# Nanobody variants against Bacillus YusQ

Target, the probable tautomerase YusQ from Bacillus: MPFVQIHLRSGRSEVWLQKLSRTIHQSMIEEINVPEDDYFQVIRQYEKSEFFYDPFYLQVERTDELIYIHFTLKQSRTTEQKKALYRSIASRIHSELGVRKEDVFIMLAGNQDEDWSFGNGRAQMIE

Starting nanobody, numbered sequentially along the chain: EVQLVESGGGLVQPGGSLRLSCAASGFTFHYHFMYWVRQAPGKGLEWVSEISQGGFWKKYPDSVKGRFTISRDNAKNTLYLQMNSLRPEDTAVYYCAKYAFYRDGGERLYRGQGTLVTVSS

Folding the sequences together gives this model.
Amino acid sequence: MPFVQIHLRSGRSEVWLQKLSRTIHQSMIEEINVPEDDYFQVIRQYEKSEFFYDPFYLQVERTDELIYIHFTLKQSRTTEQKKALYRSIASRIHSELGVRKEDVFIMLAGNQDEDWSFGNGRAQMIE
Amino acid sequence: EVQLVESGGGLVQPGGSLRLSCAASGFTFHYHFMYWVRQAPGKGLEWVSEISQGGFWKKYPDSVKGRFTISRDNAKNTLYLQMNSLRPEDTAVYYCAKYAFYRDGGERLYRGQGTLVTVSS
């Protein structure tokens, strides 16, 4: 049941963005057992005046190629699964898309089955 | 160094079938989308098929949809194209391909040497 929000600077091609989306989803399939068709994401692109980051916080050097990846997903994964997800996403984005691992920024927010409505005003996961 | 080596081409009658293979090396194969593209005599490159890293998403243009099937074996670093109901217009050199993306925003399709498919009676 994950929802993924992806935020980055404008300037990437449509092909590149499609691959970014699919690459993140492949990591979720493999590392946190997300079904292949459980695929809900948005990508938002920003101009320079709308996109801010600290270039060195926690000794990680960041550039304008920074990608913020925000997950909302059911709170049921272990710390080990989350760590594996972070490593997988960074490695795949680097290898497939040529982005430095230092420019892959990930945050997770957990929720519950009752916190989802997939349409029709229904809570499908608790019905 | 990235290497993509296609095989399995040949002469086949209209309505026949062929299975192409591509051996990949020099990169982490299962991290990448893979493609088949083709070039008919006197024509530019035409996209033929696309497969995602895990094989869950596949795409085809209308010209081959329903007749061609892309697949991959990530344990063997091998890409496949099953071509059924072949037509004379499928005659082309077929290439296994992947994208390369550069930090400066450059995008390039990297392909092998190709394998010739001839569909003729």

All structures and binding effects were computed rather than measured, and may be mistaken.

## Serine in place of His30, glycine in place of Asp104

In the binder's CDR1, His30 hydrogen-bonded through its backbone to target Arg92, while Asp104 in CDR3 had no lasting target contact. With serine and glycine at these positions, the modelled interaction got stronger, and the variant became the running best.

Ser30 kept the backbone bond, and the Gly104 backbone gained one to target Glu65. Binder Gln53 also replaced His32 as a hydrogen-bond partner of target Glu96. Removing a negative charge may have let CDR3 approach Glu65, but neither mutation was tested alone.

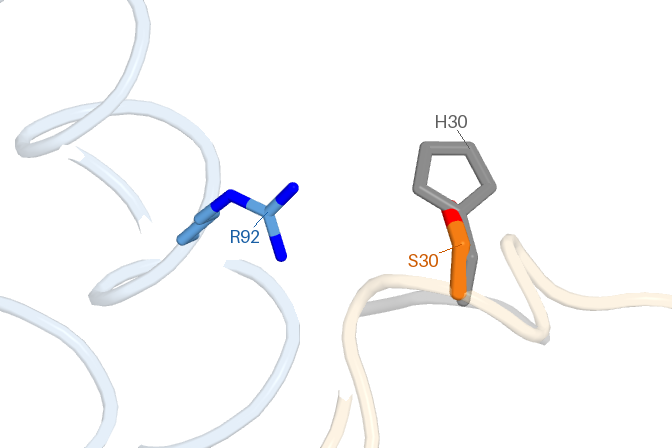
Serine (orange) in place of His30 (gray), with target Arg92 (blue). Dashes in these pictures mark polar contacts in a single prediction; the text counts only contacts that most of the models share.

## Threonine in place of Gly54

Threonine replaced Gly54 in CDR2, whose backbone hydrogen-bonded to target Gln26. The variant fell far below the running best in silico. No reliable binding arrangement emerged, perhaps because this turn needs glycine's backbone freedom or lacks room for a side chain.

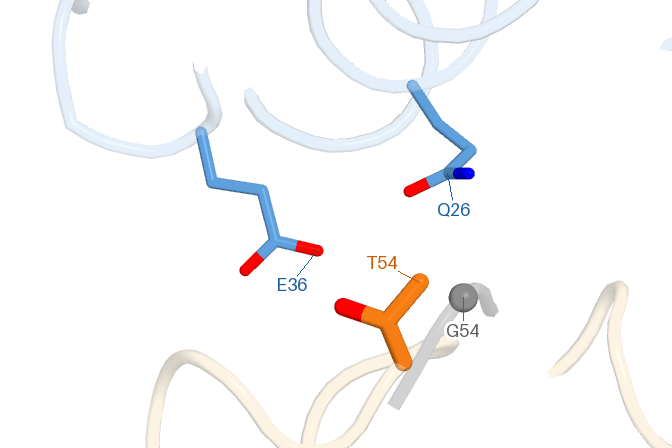
Threonine in place of Gly54, with target Gln26 and Glu36.

## Asparagine in place of Phe33

Phe33 in CDR1 lay against target Lys19 and Arg22, its backbone bonded to Glu96. Asparagine here was predicted to be strongly deleterious, and the binder could not be placed with confidence. A small amide probably could not cover the long hydrocarbon stems of lysine and arginine as the ring had.

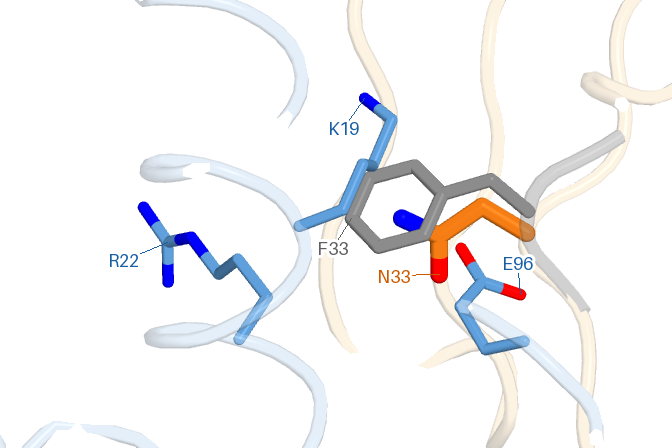
Asparagine in place of Phe33, with target Lys19, Arg22 and Glu96.

## Tryptophan in place of Tyr35

Binder Tyr35 rested against target Lys19 and hydrogen-bonded to it. With tryptophan, the modelled interaction got much weaker, and the complex was uncertain. The indole is bulkier and has no hydroxyl to accept a bond from lysine, either of which may have mattered.

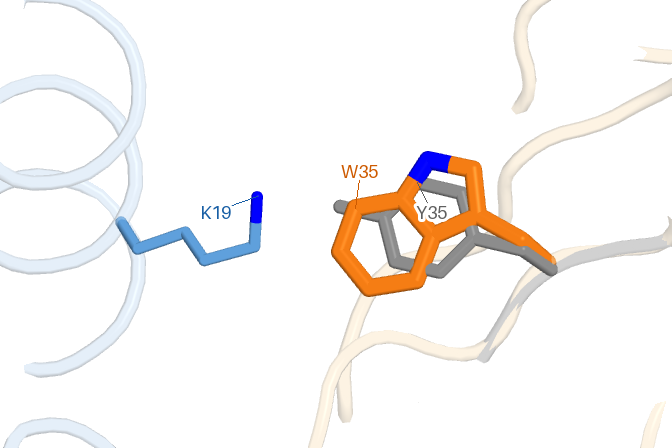
Tryptophan in place of Tyr35, overlaid on the earlier pose, with target Lys19.

## Threonine in place of His32

His32 in CDR1 hydrogen-bonded to target Ser95 and leaned on Glu96. Threonine was predicted to be about neutral, and the running best kept histidine.

Thr32 both touched and hydrogen-bonded to Glu96. Binder Tyr31 moved from target Ser91 and Ser95 to Glu96, binder Ser30 lost its bond to Arg92, and binder Trp57 reached target Gln18. These gains and losses apparently cancelled.

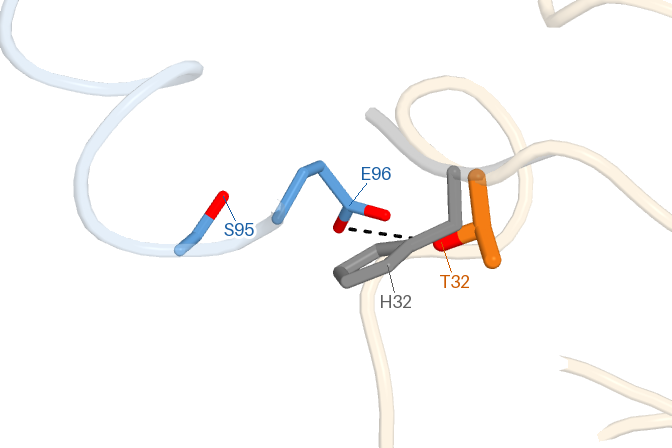
Threonine in place of His32, with target Ser95 and Glu96.

## Lysine in place of His32

The same histidine, beside target Ser95 and Glu96, was next changed to lysine. This variant underperformed the running best in silico.

Lys32 formed a salt bridge with Glu96 and hydrogen-bonded to the target backbone there. However, binder Gln53 lost its bond to Glu96, and binder Tyr35 and Tyr99 lost their packing against target Lys19 and Val15, respectively. Accommodating the long side chain may have cost more than the charge pair returned.

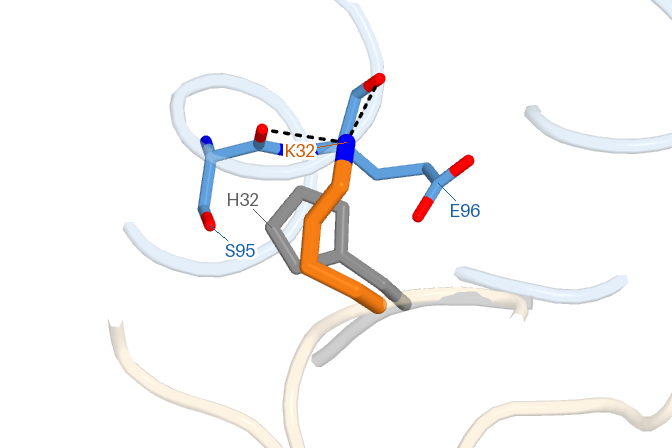
Lysine in place of His32, with target Ser95 and Glu96.

## Tryptophan in place of Phe101

Phe101 in CDR3 nestled among target Trp16, Lys19 and Leu97. Tryptophan made the modelled interaction weaker. It touched the same residues, but binder Tyr35 no longer packed against Lys19, and the hydrogen bond to target Glu96 passed from binder Gln53 back to His32. The larger ring possibly nudged its neighbours out of position.

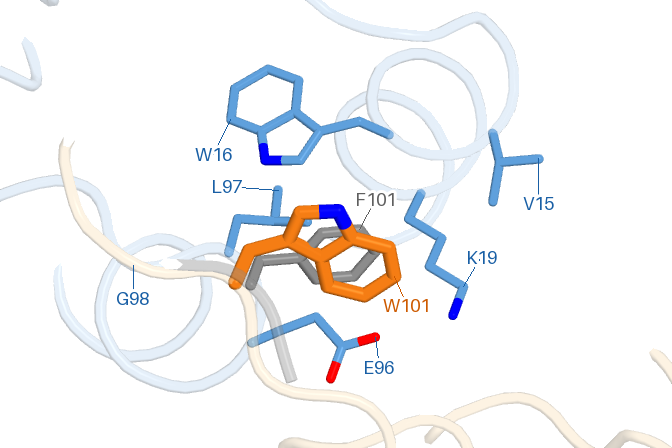
Tryptophan in place of Phe101, with target residues including Trp16, Lys19 and Leu97.

## Glutamine in place of Ala100

Glutamine replaced Ala100, a CDR3 residue with no persistent target contact. The variant outperformed the running best in silico and was carried forward. Gln100 made no persistent contact in this model either, so the contacts did not explain the gain.

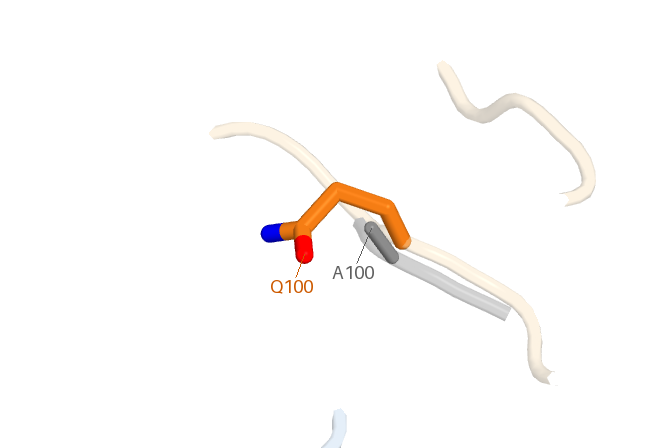
Glutamine in place of Ala100, with no target residue near enough to show.

## Tyrosine in place of His32, asparagine in place of Phe56

Binder His32 engaged target Ser95 and Glu96, while Phe56 in CDR2 covered target Ile29 and Glu36. Changing them to tyrosine and asparagine was predicted to be highly deleterious and left no dependable pose. Crowding at position 32 or lost nonpolar surface at 56 could have been responsible.

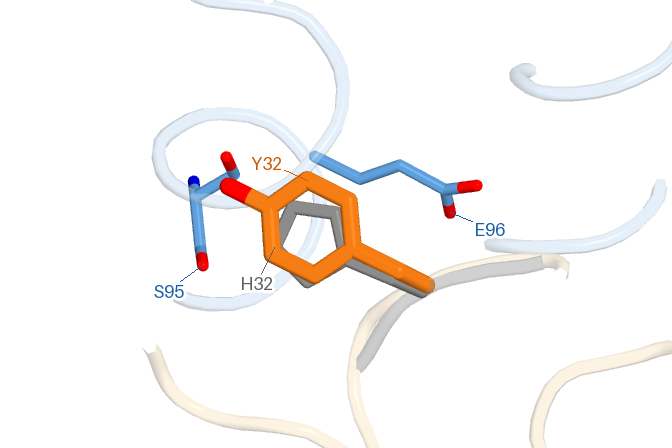
Tyrosine in place of His32, overlaid on the earlier pose, with target Ser95 and Glu96.

## Leucine in place of Tyr99

In the running best, Tyr99 of CDR3 sat against target Val15. With leucine, the modelled interaction got stronger, and the mutation was kept. Leu99 only grazed target Val15 and Lys19, so its own contacts offered little explanation. A smaller side chain may have let the loop settle more comfortably.

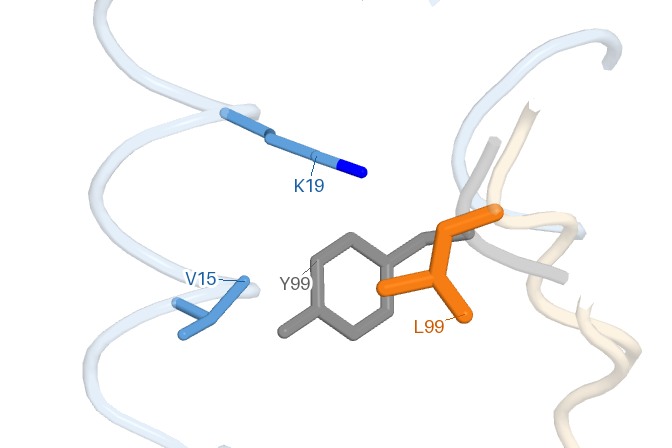
Leucine in place of Tyr99, with target Val15 and Lys19.

## Isoleucine in place of Gln53

Gln53 in CDR2 hydrogen-bonded to target Thr23 and Glu96 and lay against Gln26. The isoleucine variant underperformed by a wide margin in silico.

Ile53 touched Thr23 and Gln26, but its side chain could not hydrogen-bond. Binder His32 regained a bond to Glu96, and binder Trp57 reached target His25 and Tyr39. These additions apparently could not replace glutamine's polar bridge.

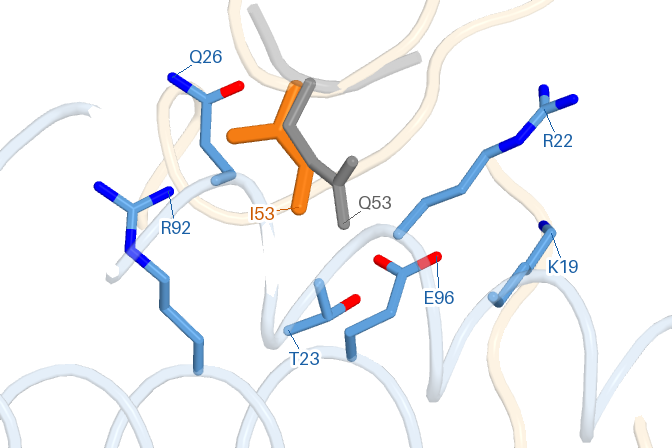
Isoleucine in place of Gln53, with target residues including Thr23, Gln26 and Glu96.

## Asparagine in place of Tyr31, tryptophan in place of Phe56

Tyr31 in CDR1 lay along a target helix at Ser91, Arg92 and Ser95, and binder Phe56 met target Ile29 and Glu36. With asparagine and tryptophan, the modelled interaction became far weaker, and no trustworthy complex resulted. Lost helix coverage or excess bulk at position 56 may have contributed.

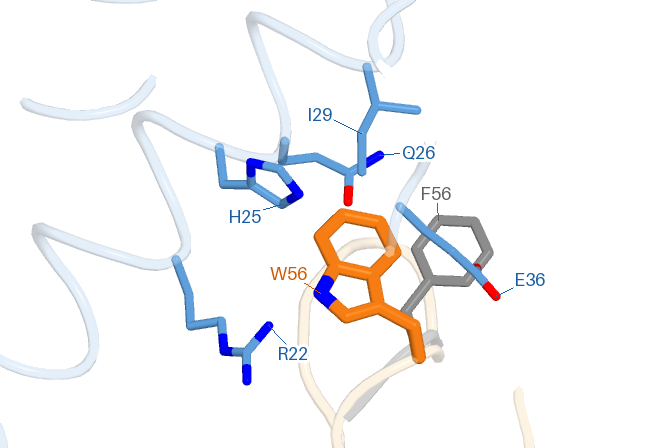
Tryptophan in place of Phe56, overlaid on the earlier pose, with target residues including Gln26, Ile29 and Glu36.

## Aspartate in place of Phe101

Binder Phe101 still contacted target Trp16, Lys19 and Leu97, and now also shared a backbone-to-backbone hydrogen bond with Glu96. Aspartate was predicted to be severely deleterious, leaving the binder's position unresolved. It probably stripped cover from a largely nonpolar patch while bringing a like charge near Glu96.

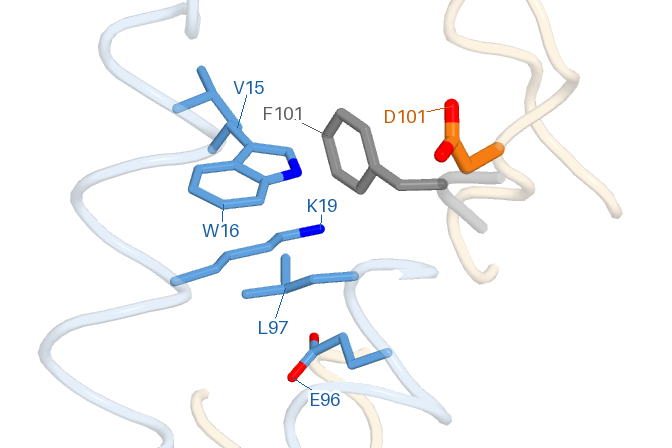
Aspartate in place of Phe101, overlaid on the earlier pose, with target residues including Trp16, Lys19 and Leu97.

## Arginine in place of Gly54, phenylalanine in place of Trp57

In CDR2, the Gly54 backbone bonded to target Gln26, and Trp57 rested on target Gln18 and Arg22. With arginine and phenylalanine there, the variant greatly underperformed in silico and had no credible pose. The earlier threonine result made glycine's loss a plausible cause, though the smaller ring could also have mattered.

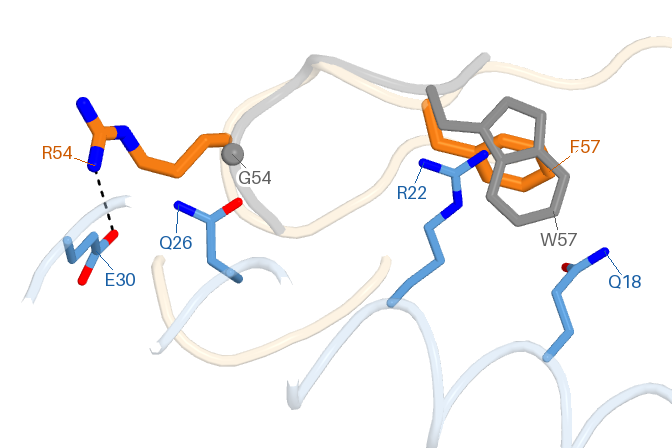
Arginine in place of Gly54 and phenylalanine in place of Trp57, with target Gln18, Arg22, Gln26 and Glu30.

## Glycine in place of Tyr35

Glycine replaced binder Tyr35, which still hydrogen-bonded to target Lys19. The modelled interaction weakened sharply, and its geometry was uncertain. Since both larger and smaller replacements fared poorly, the position likely depended on a hydroxyl held at tyrosine's reach.

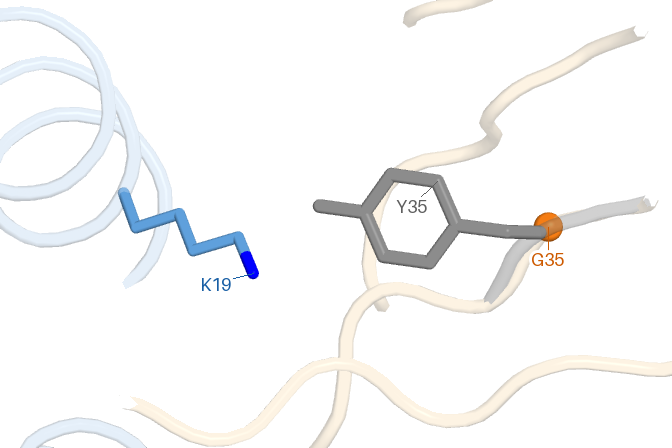
Glycine in place of Tyr35, overlaid on the earlier pose, with target Lys19.

## Asparagine in place of Tyr31, tyrosine in place of Trp57

Binder Tyr31 covered target Ser91, Arg92 and Ser95, and binder Trp57 covered Gln18 and Arg22. Asparagine and tyrosine together were predicted to be strongly deleterious, with no convincing placement on the target. Both variants containing Asn31 had fared badly, suggesting that the ring mattered, but each carried another mutation.

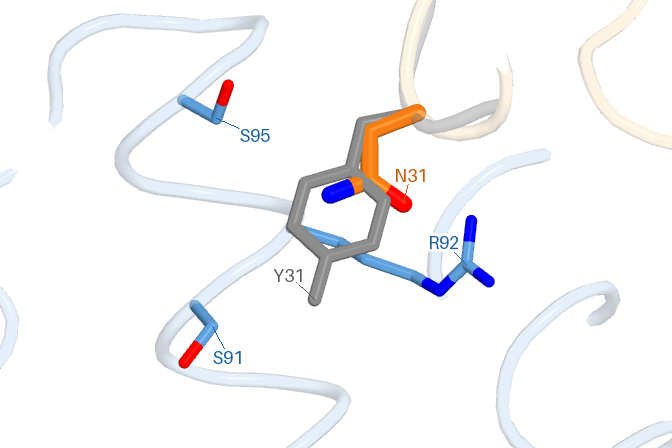
Asparagine in place of Tyr31, overlaid on the earlier pose, with target Ser91, Arg92 and Ser95.

## Histidine in place of Phe56

Histidine replaced binder Phe56, which lay against target Ile29 and Glu36. The modelled interaction was essentially unchanged, and phenylalanine stayed. His56 lost Ile29 but kept touching Glu36 and added a hydrogen bond to it, seemingly an even trade.

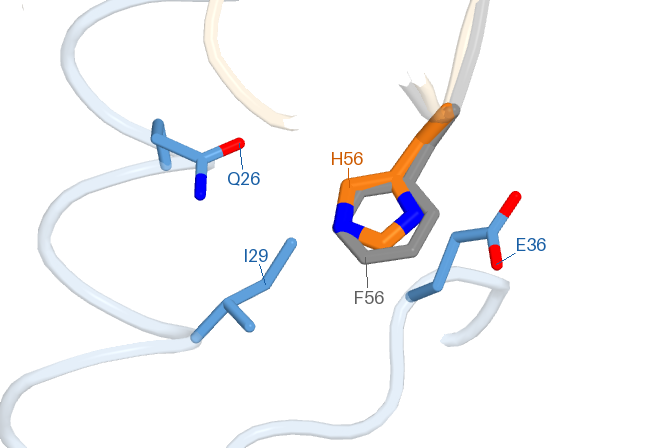
Histidine in place of Phe56, with target Gln26, Ile29 and Glu36.

## Ser30, Leu99, Gln100 and Gly104 together

The overall best design carried serine in place of His30, leucine in place of Tyr99, glutamine in place of Ala100 and glycine in place of Asp104. It far outperformed the start in silico, with moderate confidence in its predicted interface. In this model, binder Gln100 hydrogen-bonded to the backbone of target Ser95.

Final sequence: EVQLVESGGGLVQPGGSLRLSCAASGFTFSYHFMYWVRQAPGKGLEWVSEISQGGFWKKYPDSVKGRFTISRDNAKNTLYLQMNSLRPEDTAVYYCAKLQFYRGGGERLYRGQGTLVTVSS

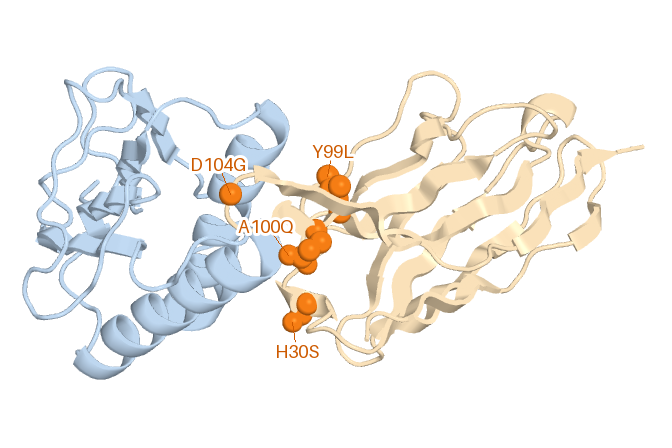
The final complex, with the target pale blue, the binder pale orange and side chains that differ from the start as orange spheres.

## What the predictions favored against YusQ

The predictions favored aromatic cover for the target's helical surface around Lys19: binder Phe33 over Lys19 and Arg22, Phe101 against Trp16 and Leu97, and Tyr35 offering its hydroxyl to Lys19. Binder Tyr31 and Trp57 extended the aromatic contact, though neither was changed alone. In CDR2, they favored glutamine at 53, bridging target Thr23 and Glu96, and glycine at 54.

The preferred binder also had leucine at 99, glutamine at 100, and Ser30 together with Gly104. Position 32 tolerated threonine, and 56 tolerated histidine. The predictions argued against tryptophan at 35 or 101, small or charged replacements for the central rings, lysine at 32, a nonpolar residue at 53 and an added side chain at 54.